# Fitting a minibinder to the p20 N-acetyltransferase

This site poses a problem of mixed chemistry. Methionines, isoleucines and aromatic rings lie beside acidic side chains and exposed backbone, so a binder has to cover greasy surface without leaving polar groups buried and unpaired. The target was the uncharacterized N-acetyltransferase p20 from Bacillus licheniformis, and the 73-residue binder met it with a long N-terminal loop and two helices. Every structure, and every gain, loss or tie described here, was estimated by computation rather than measured.

Target sequence: METLYTERLTLRKMELEDADVLCQYWSDPEVTKYMNITPFTDVSQARDMIQMINDLSLEGQANRFSIIVKETDEVIGTCGFNMIDQENGRAEIGYDLGRNHWGKGFASEAVQKLIDYGFTSLNLNRIEAKVEPENTPSIKLLNSLSFQKEGLLRDYEKAKGRLIDVYMFSLLKREYAG

Starting binder: MEEEKSLNFSFRSIKKPPPGGKTKRRLNPKYGLELITAEEFFEITKGMDFDEKFEFYMKLRKEAEEKAKKEKK

The two are predicted to dock like this:
């Protein structure tokens, strides 16, 4: 899995050594509020999650990077493509950041790099995001990156024991200015 | 600056191998399961939400560890 770089960030394959810090983030209900996982209660869950993600990503059908701040070498969250459909040239973005790393432009910087990577290195045509309507900060991030809101998908998927609505957002390669 | 929160943390599926390939790919033994393929995992967990898929994965990992103990003398 290729390592990606931005001005402030390194995006690298998740490692088991990330589990202690990622567990702190994934045990925070505010971080997991709009994610499809229940908050973790034990670091073994974070280790298992990292292992599962790396196992299920082996054929290039998905990936997840740990997000590292270059200056401090600190793991601040994860990001990647939840699904890569190479046959149809599309992928779905996901990300998470620890709460103390919000409001510094890190998610926007990481997601912008994923967009560049997806369109140029993976030769995708379409990048998607599914967002609960109440997740206003993520909606603002997607709008700032010029994603187009395509519509509301009602009762679209099951998350944390219930059916949820999501907005579908997309960005096409021809709309991307590189 | 409270504009950055979390967005979806789910995998939907790993694509099946092309027809004509009879490779039974095992998950990485260091990080994963020896008991089933990724294709089998997604087929068995079809209809589960992510928490349920994760729980099933943890059970498979525990079972693989127990199997490895039994095969050691």
């Amino acid at each position: 899995m290729e390592t990606l770089y931005t001005e402030r960030l390194t995006l690298r394959k998740m490692e088991l050594e990330d589990a202690d810090v990622l567990c702190q983030y994934w045990s925070d209900p505010e971080v997991t509020k709009y994610m499809n996982i229940t908050p973790f209660t034990d670091v073994s869950q974070a280790r298992d999650m990292i292992q599962m993600i790396n196992d299920l990503s082996l054929e290039g059908q998905a990936n997840r990077f740990s997000i590292i701040v270059k200056e401090t070498d600190e793991v601040i969250g994860t990001c990647g493509f939840n699904m890569i459909d190479q046959e149809n040239g599309r992928a779905e973005i996901g990300y998470d950041l620890g709460r103390n790393h919000w409001g510094k432009g890190f998610a926007s910087e990481a997601v912008q790099k994923l967009i560049d990577y997806g369109f140029t290195s993976l030769n995708l045509n379409r990048i998607e995001a599914k967002v609960e309507p109440e997740n206003t900060p993520s909606i603002k991030l997607l709008n700032s990156l010029s994603f187009q809101k395509e519509g509301l998908l009602r009762d679209y998927e099951k998350a944390k024991g219930r059916l949820i609505d999501v907005y579908m957002f997309s960005l096409l390669k021809r709309e991307y200015a590189g | 600056m409270e504009e950055e929160k979390s967005l979806n943390f789910s995998f939907r599926s790993i694509k099946k191998p092309p027809p004509g390939g009879k490779t039974k790919r095992r998950l990485n033994p260091k990080y994963g399961l020896e008991l089933i393929t990724a294709e089998e995992f997604f087929e068995i967990t079809k209809g589960m939400d992510f928490d349920e898929k994760f729980e099933f994965y943890m059970k498979l990992r525990k079972e693989a560890e127990e199997k490895a103990k039994k095969e050691k003398k």

A script chose the replacements, making each candidate from the best binder so far, called the working design.

## 1. N8G, R12F and I14S

In the binder's loop, Asn8 hydrogen-bonded to target Asn82 and Lys130, Arg12 formed salt bridges with target Glu92 and Glu157, and Ile14 had no lasting contact. The combined change was predicted to help binding slightly, and this became the working design.

The pose shifted. Phe12 lay against target Ile53, Leu56 and Ala62, the Gly8 backbone bonded to target Asn135, and Ser14 grazed target Glu157. Binder Phe9 moved to the target strand at Ile93 to Tyr95. Glycine's flexibility or the new ring may have favored this arrangement, but neither was tested alone.

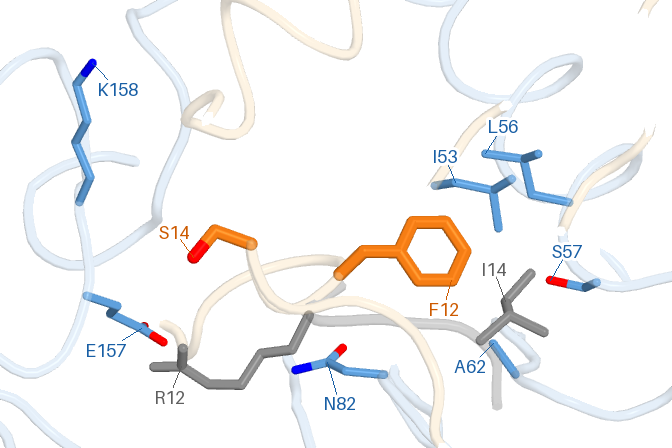
R12F and I14S near target Ile53, Leu56, Ala62 and Glu157, with the old binder laid onto the new pose, old side chains gray, new ones orange and target residues blue. These views use one predicted model apiece and draw its polar contacts as dashes; only those that persist from model to model count as bonds in the text.

## 2. E4K and F12R

Binder Glu4, early in the loop, hydrogen-bonded to the target backbone at Gly103, Ala107 and Ser108, while Phe12 covered the patch around target Ile53. On a quick pass, the pair seemed neutral for predicted binding and was not kept.

Lys4 made only faint contact, and Arg12 recovered its salt bridges to target Glu92 and Glu157. Position 12 may therefore have had comparable polar and nonpolar options.

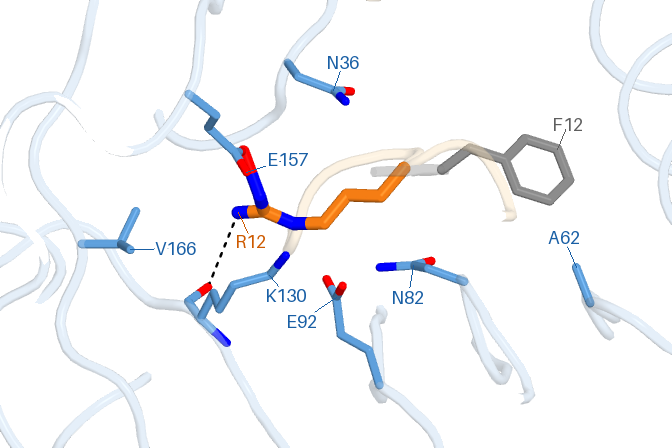
F12R with target Asn82, Glu92, Lys130 and Glu157.

## 3. K5N, F12R and K15N

Binder Lys5 rested on target Trp102 and Pro137, Phe12 covered the target's Ile53 patch, and Lys15 hydrogen-bonded to target Tyr156. These loop replacements appeared to impair modelled binding, so the working design stood.

In a shifted pose, Asn5 met target Tyr95 and Asn15 met target Gln61. Arg12 paired with target Asp85 but sat near target Arg90. That repulsion, or the loss of the lysine contacts, could have contributed.

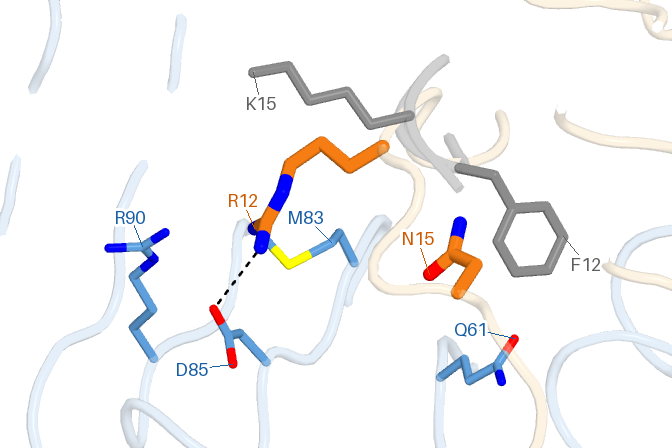
F12R and K15N with target Gln61, Met83, Asp85 and Arg90.

## 4. E4N and K5N

Two neutral amides replaced binder Glu4, which bonded to the target backbone around Ala107, and binder Lys5, which leaned on target Trp102 and Pro137. Here the replacements kept computed binding about steady and were not carried forward.

The pose moved, with Asn4 taking over target Trp102 and Pro137 and Asn5 reaching target Tyr34 and Pro137. The loop apparently compensated by trading partners.

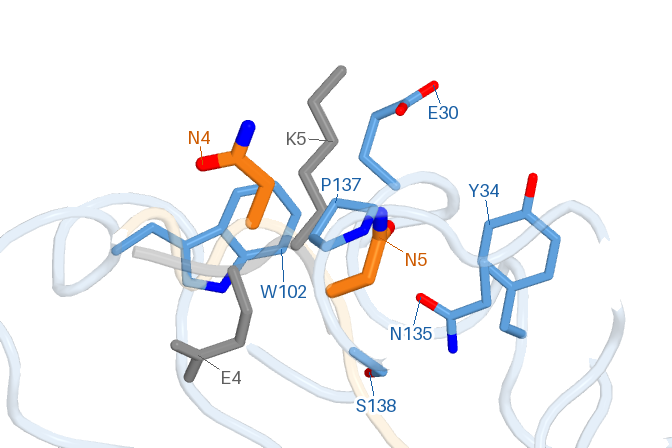
E4N and K5N with target Tyr34, Trp102 and Pro137.

## 5. E4R and M58R

Binder Glu4 still held its bonds to the target backbone, and Met58, in the binder's second helix, lay against target Asp48. There was reason to expect stronger binding from this pair, and the candidate became the working design.

Arg4 only brushed target Trp102 and Pro137. Arg58 formed a salt bridge with target Asp48, hydrogen-bonded to target Ser44 and lay along target Gln45. Giving an acid a positive partner in place of methionine is a plausible explanation, although the two replacements were never separated.

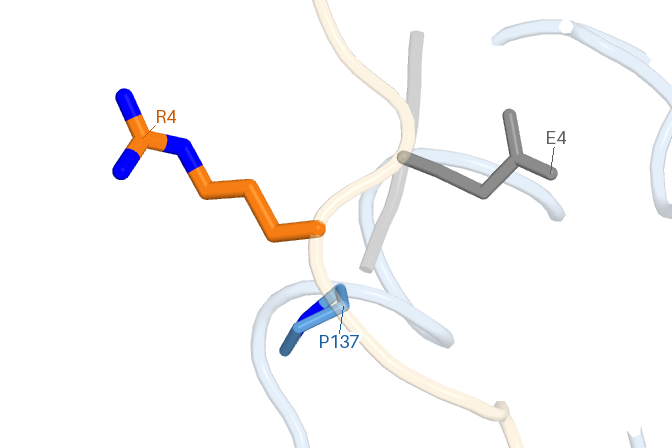
E4R beside target Pro137.

## 6. F11M

Phe11, in the binder's loop, nestled among target Trp26, Met35, Ile37, Met49, Ile53 and Arg64. Bearing F11M, the binder was predicted to bind with essentially unchanged strength, so phenylalanine stayed.

Met11 settled against target Ile53, Leu56, Ala62 and Asn82. Contacts on this neighboring surface may have offset those the ring had made.

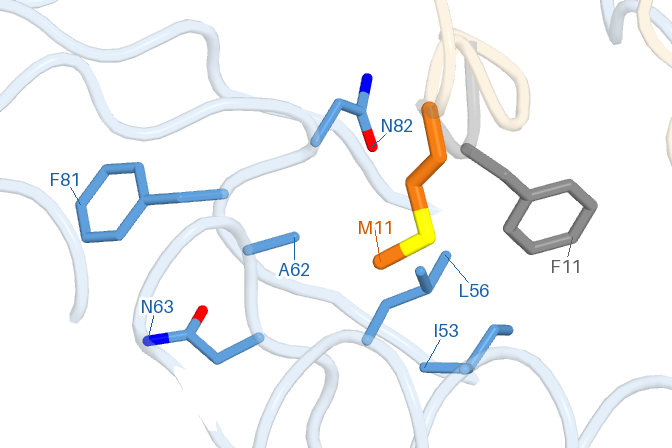
F11M with target Ile53, Leu56, Ala62 and Asn82.

## 7. K5M, D51K and E52W

Binder Lys5 now had a salt bridge to target Glu30. In the binder's second helix, Asp51 hydrogen-bonded to the backbone and side chain of target Thr38, while Glu52 skimmed target Lys158. The triple change was predicted to hurt binding and was dropped.

Met5 found nonpolar partners, including target Leu97 and Leu141, but Lys51 scarcely reached target Asn36 and Trp52 had no stable partner. Losing Asp51 is a likely cause, since a lysine side chain cannot accept hydrogen bonds as a carboxylate does. The other replacements may have shared the cost.

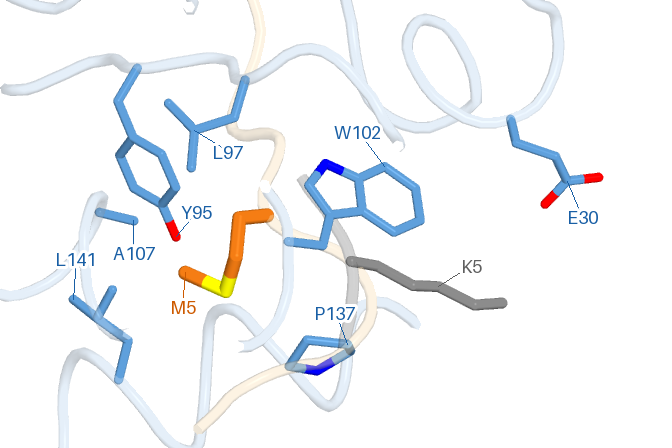
K5M with target Glu30, Tyr95, Leu97, Pro137 and Leu141.

## 8. G21F and A38Q

Gly21, in the binder's loop, had no regular partner, and Ala38, in its first helix, only just reached target Leu56 and Gln61. At a quick look, the pair seemed binding-neutral in the model, leaving the working design unchanged.

Phe21 touched target Gln61. Gln38 lay on target Leu56 and hydrogen-bonded to the target's Gln61 and Asp55 backbone. Contacts lost at binder positions 5, 6 and 11 may have cancelled these additions.

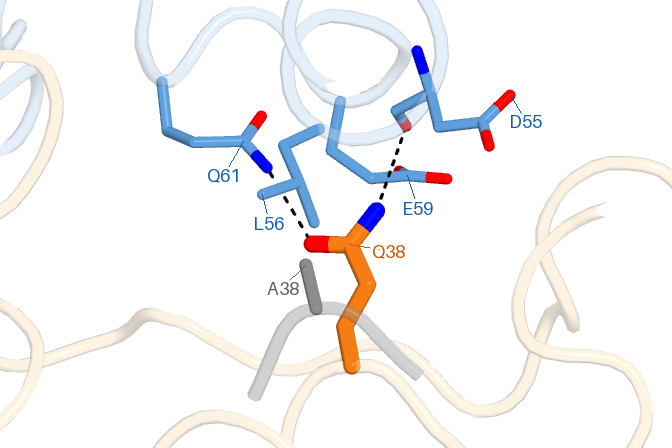
A38Q with target Asp55, Leu56, Glu59 and Gln61.

## 9. K5L and S14H

Binder Lys5 paired with target Glu30 but also sat near the positive target Lys33, while binder Ser14 grazed target Glu157. The replacements appeared to have no real effect on predicted binding and were set aside.

Leu5 contacted target Tyr34, Trp102 and Pro137, and His14 found no consistent partner. Removing the charge gave up an attraction and a repulsion together, which may explain the tie.

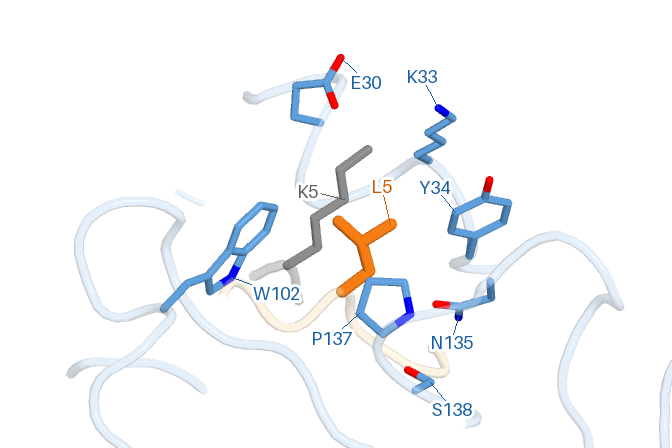
K5L with target Glu30, Lys33, Tyr34, Trp102 and Pro137.

## 10. F11Q, P18K and F50H

Binder Phe11 occupied the patch around target Trp26, and Pro18 lightly touched target Ile84 and Asp85. Phe50, in the binder's second helix, covered target Asn36, Ile37, Met49 and Met52. Here computed binding held roughly steady, and the candidate was not adopted.

Gln11 kept target Met35 and a backbone bond to target Asn36, while His50 kept target Asn36 and Met49. Lys18 gained salt bridges to target Asp85 and Glu87. These may have made up for the reduced packing, so the tie did not show that either ring was dispensable.

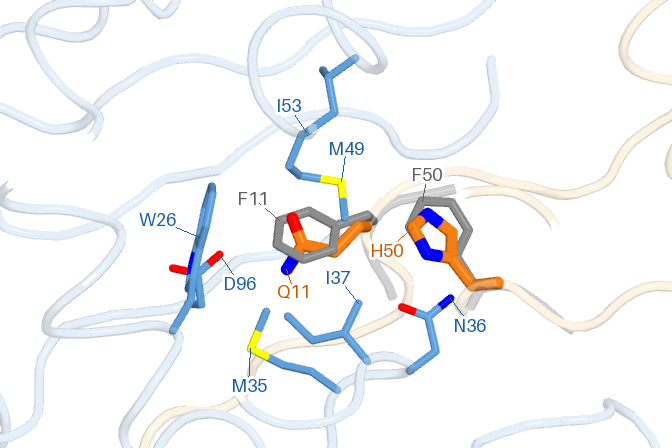
F11Q and F50H with target Trp26, Met35, Asn36, Ile37 and Met49.

## 11. E3Y, F54A and Y57H

Binder Glu3 touched target Gly103. On the binder's second helix, Phe54 fitted among target Phe40, Gln45, Asp48, Met49 and Met52, and Tyr57 met target Gln51, Met52 and Asp55. The modelling gave reason to expect weaker binding, and the working design stayed.

The pose shifted, and Tyr3 reached target Pro137, Lys140 and Leu141. His57 preserved a hydrogen bond to target Asp55, but Ala54 hardly reached the target methionines. A methyl group cannot fill the space of a phenyl ring, making F54A the leading suspect, though it was not isolated.

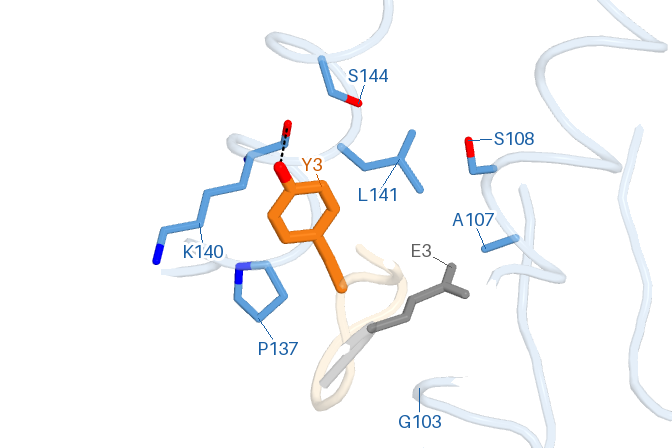
E3Y with target Gly103, Pro137, Lys140 and Leu141.

## 12. E3R, K5F and R26P

In the binder's loop, Glu3 lay on target Gly103, Lys5 met target Glu30, Trp102 and Pro137, and Arg26 had no persistent contact. With these replacements, the binder was expected to bind about as strongly as before, and none was kept.

Arg3 touched target Trp102, Phe5 lay on target Tyr95, Trp102 and Pro137, and Pro26 stayed unengaged. Binder Arg4 took over the salt bridge to target Glu30, perhaps covering for the missing lysine.

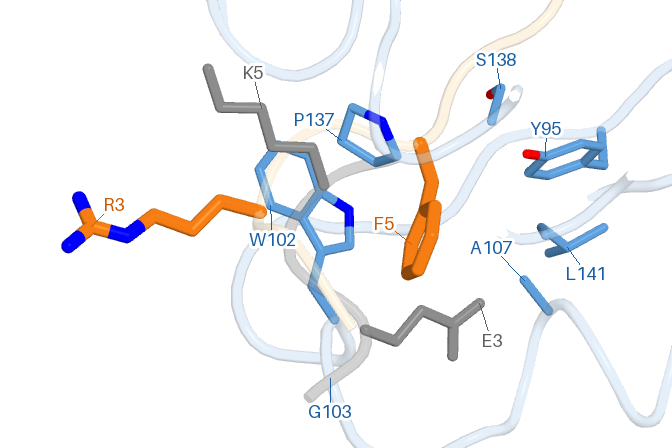
K5F and E3R with target Tyr95, Trp102, Gly103 and Pro137.

## 13. E2S, E3R and K5Y

Binder Glu2 and Glu3 sat by target Gly103, the former only loosely, and Lys5 paired with target Glu30. The change was computed to be neutral for binding and was not retained.

The pose moved. Ser2 remained marginal, Arg3 met target Trp102 and Pro137, and Tyr5 spread across target Glu30, Val31, Tyr34, Tyr95 and Trp102. With contacts lost elsewhere, the loop again seemed to exchange one arrangement for an equivalent one.

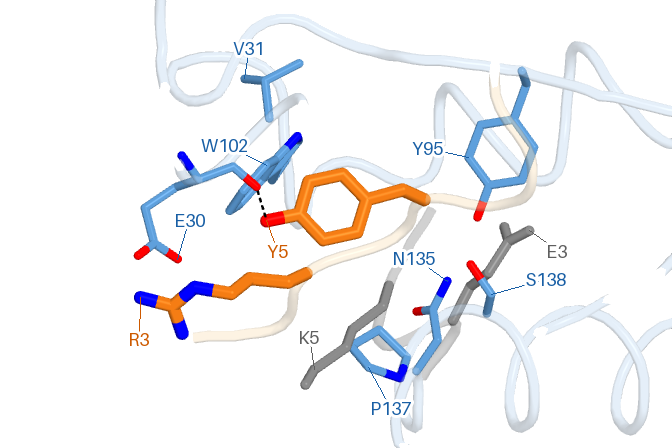
K5Y and E3R with target Glu30, Val31, Tyr95, Trp102 and Pro137.

## 14. F9L

Phe9, in the binder's loop, lay across the target strands at Ile93, Gly94, Tyr95, Ala129 and Val131. A quick read of the prediction put F9L at about neutral for binding, so Phe9 remained.

Leu9 covered much the same surface, suggesting that nonpolar bulk mattered more here than aromaticity.

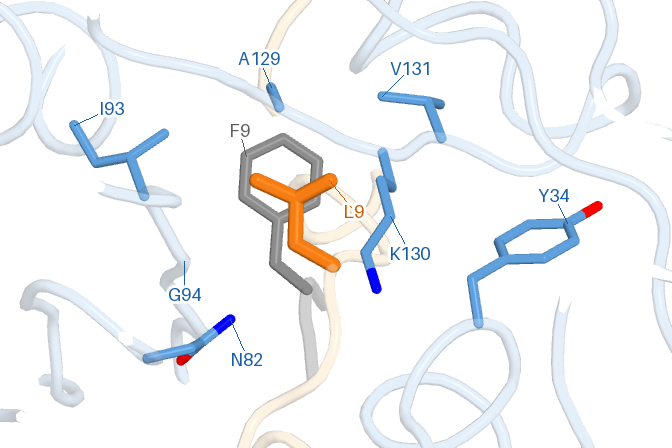
F9L with target Ile93, Gly94, Ala129, Lys130 and Val131.

## 15. L27F

Leu27, further along the binder's loop, rested against target Asp55. L27F appeared to leave modelled binding much as it was, and was not taken forward.

Phe27 touched target Leu56 instead. The ring probably just swapped one modest contact for another.

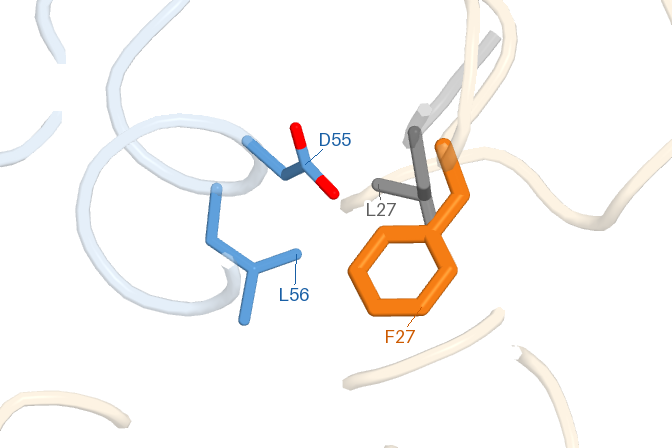
L27F with target Asp55 and Leu56.

## 16. A38Q

Binder Ala38, at the fringe of target Leu56 and Gln61, was now replaced on its own. Here A38Q raised predicted binding slightly, and the candidate became the working design.

Gln38 lay against target Leu56 without the hydrogen bonds seen in candidate 8. Its longer reach may have helped, but the tie when it came with G21F suggests that the benefit was marginal.

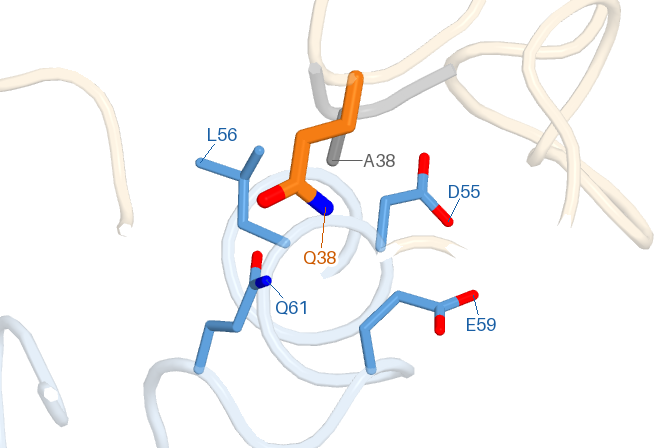
A38Q beside target Asp55, Leu56, Glu59 and Gln61.

## What the predictions favored

Candidate 16 was the best design overall, carrying E4R, N8G, R12F, I14S, A38Q and M58R. Its predicted binding was far better than the starting binder's, with moderate confidence in the modelled interface.

Final binder: MEERKSLGFSFFSSKKPPPGGKTKRRLNPKYGLELITQEEFFEITKGMDFDEKFEFYRKLRKEAEEKAKKEKK

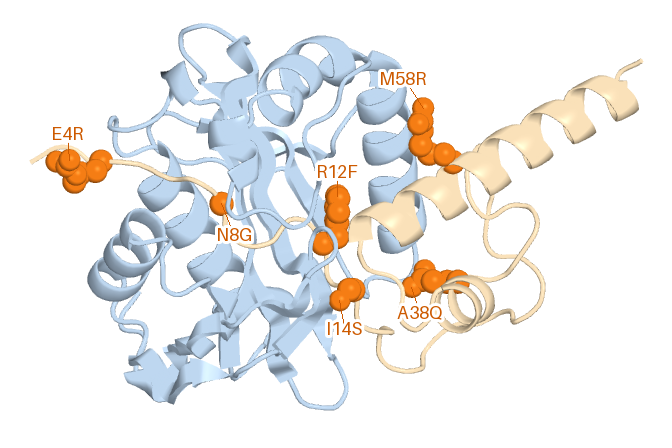
The final complex, with the target pale blue, the binder pale orange and side chains that differ from the start as orange spheres.

The predictions favored a second helix matched closely to the target. Binder Phe50 and Phe54 covered target Met49 and Met52, surrounded by polar pairings: binder Asp51 with target Thr38, binder Tyr57 with target Asp55, and binder Arg58 with target Asp48. From the binder's first helix, Gln38 and Phe42 covered target Leu56, and Phe41 met target Met52.

The loop was more forgiving. The favored designs had nonpolar side chains at binder positions 9, 11 and 12, though leucine served at 9 and methionine at 11, and polar residues at 11 or 12 tied in some combinations. Extra contacts from binder positions 2 to 5 brought no clear predicted gain.

The changes to avoid, each seen only alongside others, were shrinking binder Phe54, reversing the charge of binder Asp51, and replacing binder Lys5 and Lys15 with asparagine while restoring Arg12. Overall, the models favored large nonpolar side chains over the target's methionines, a hydrogen-bond acceptor at its Thr38 and a positive partner for its Asp48.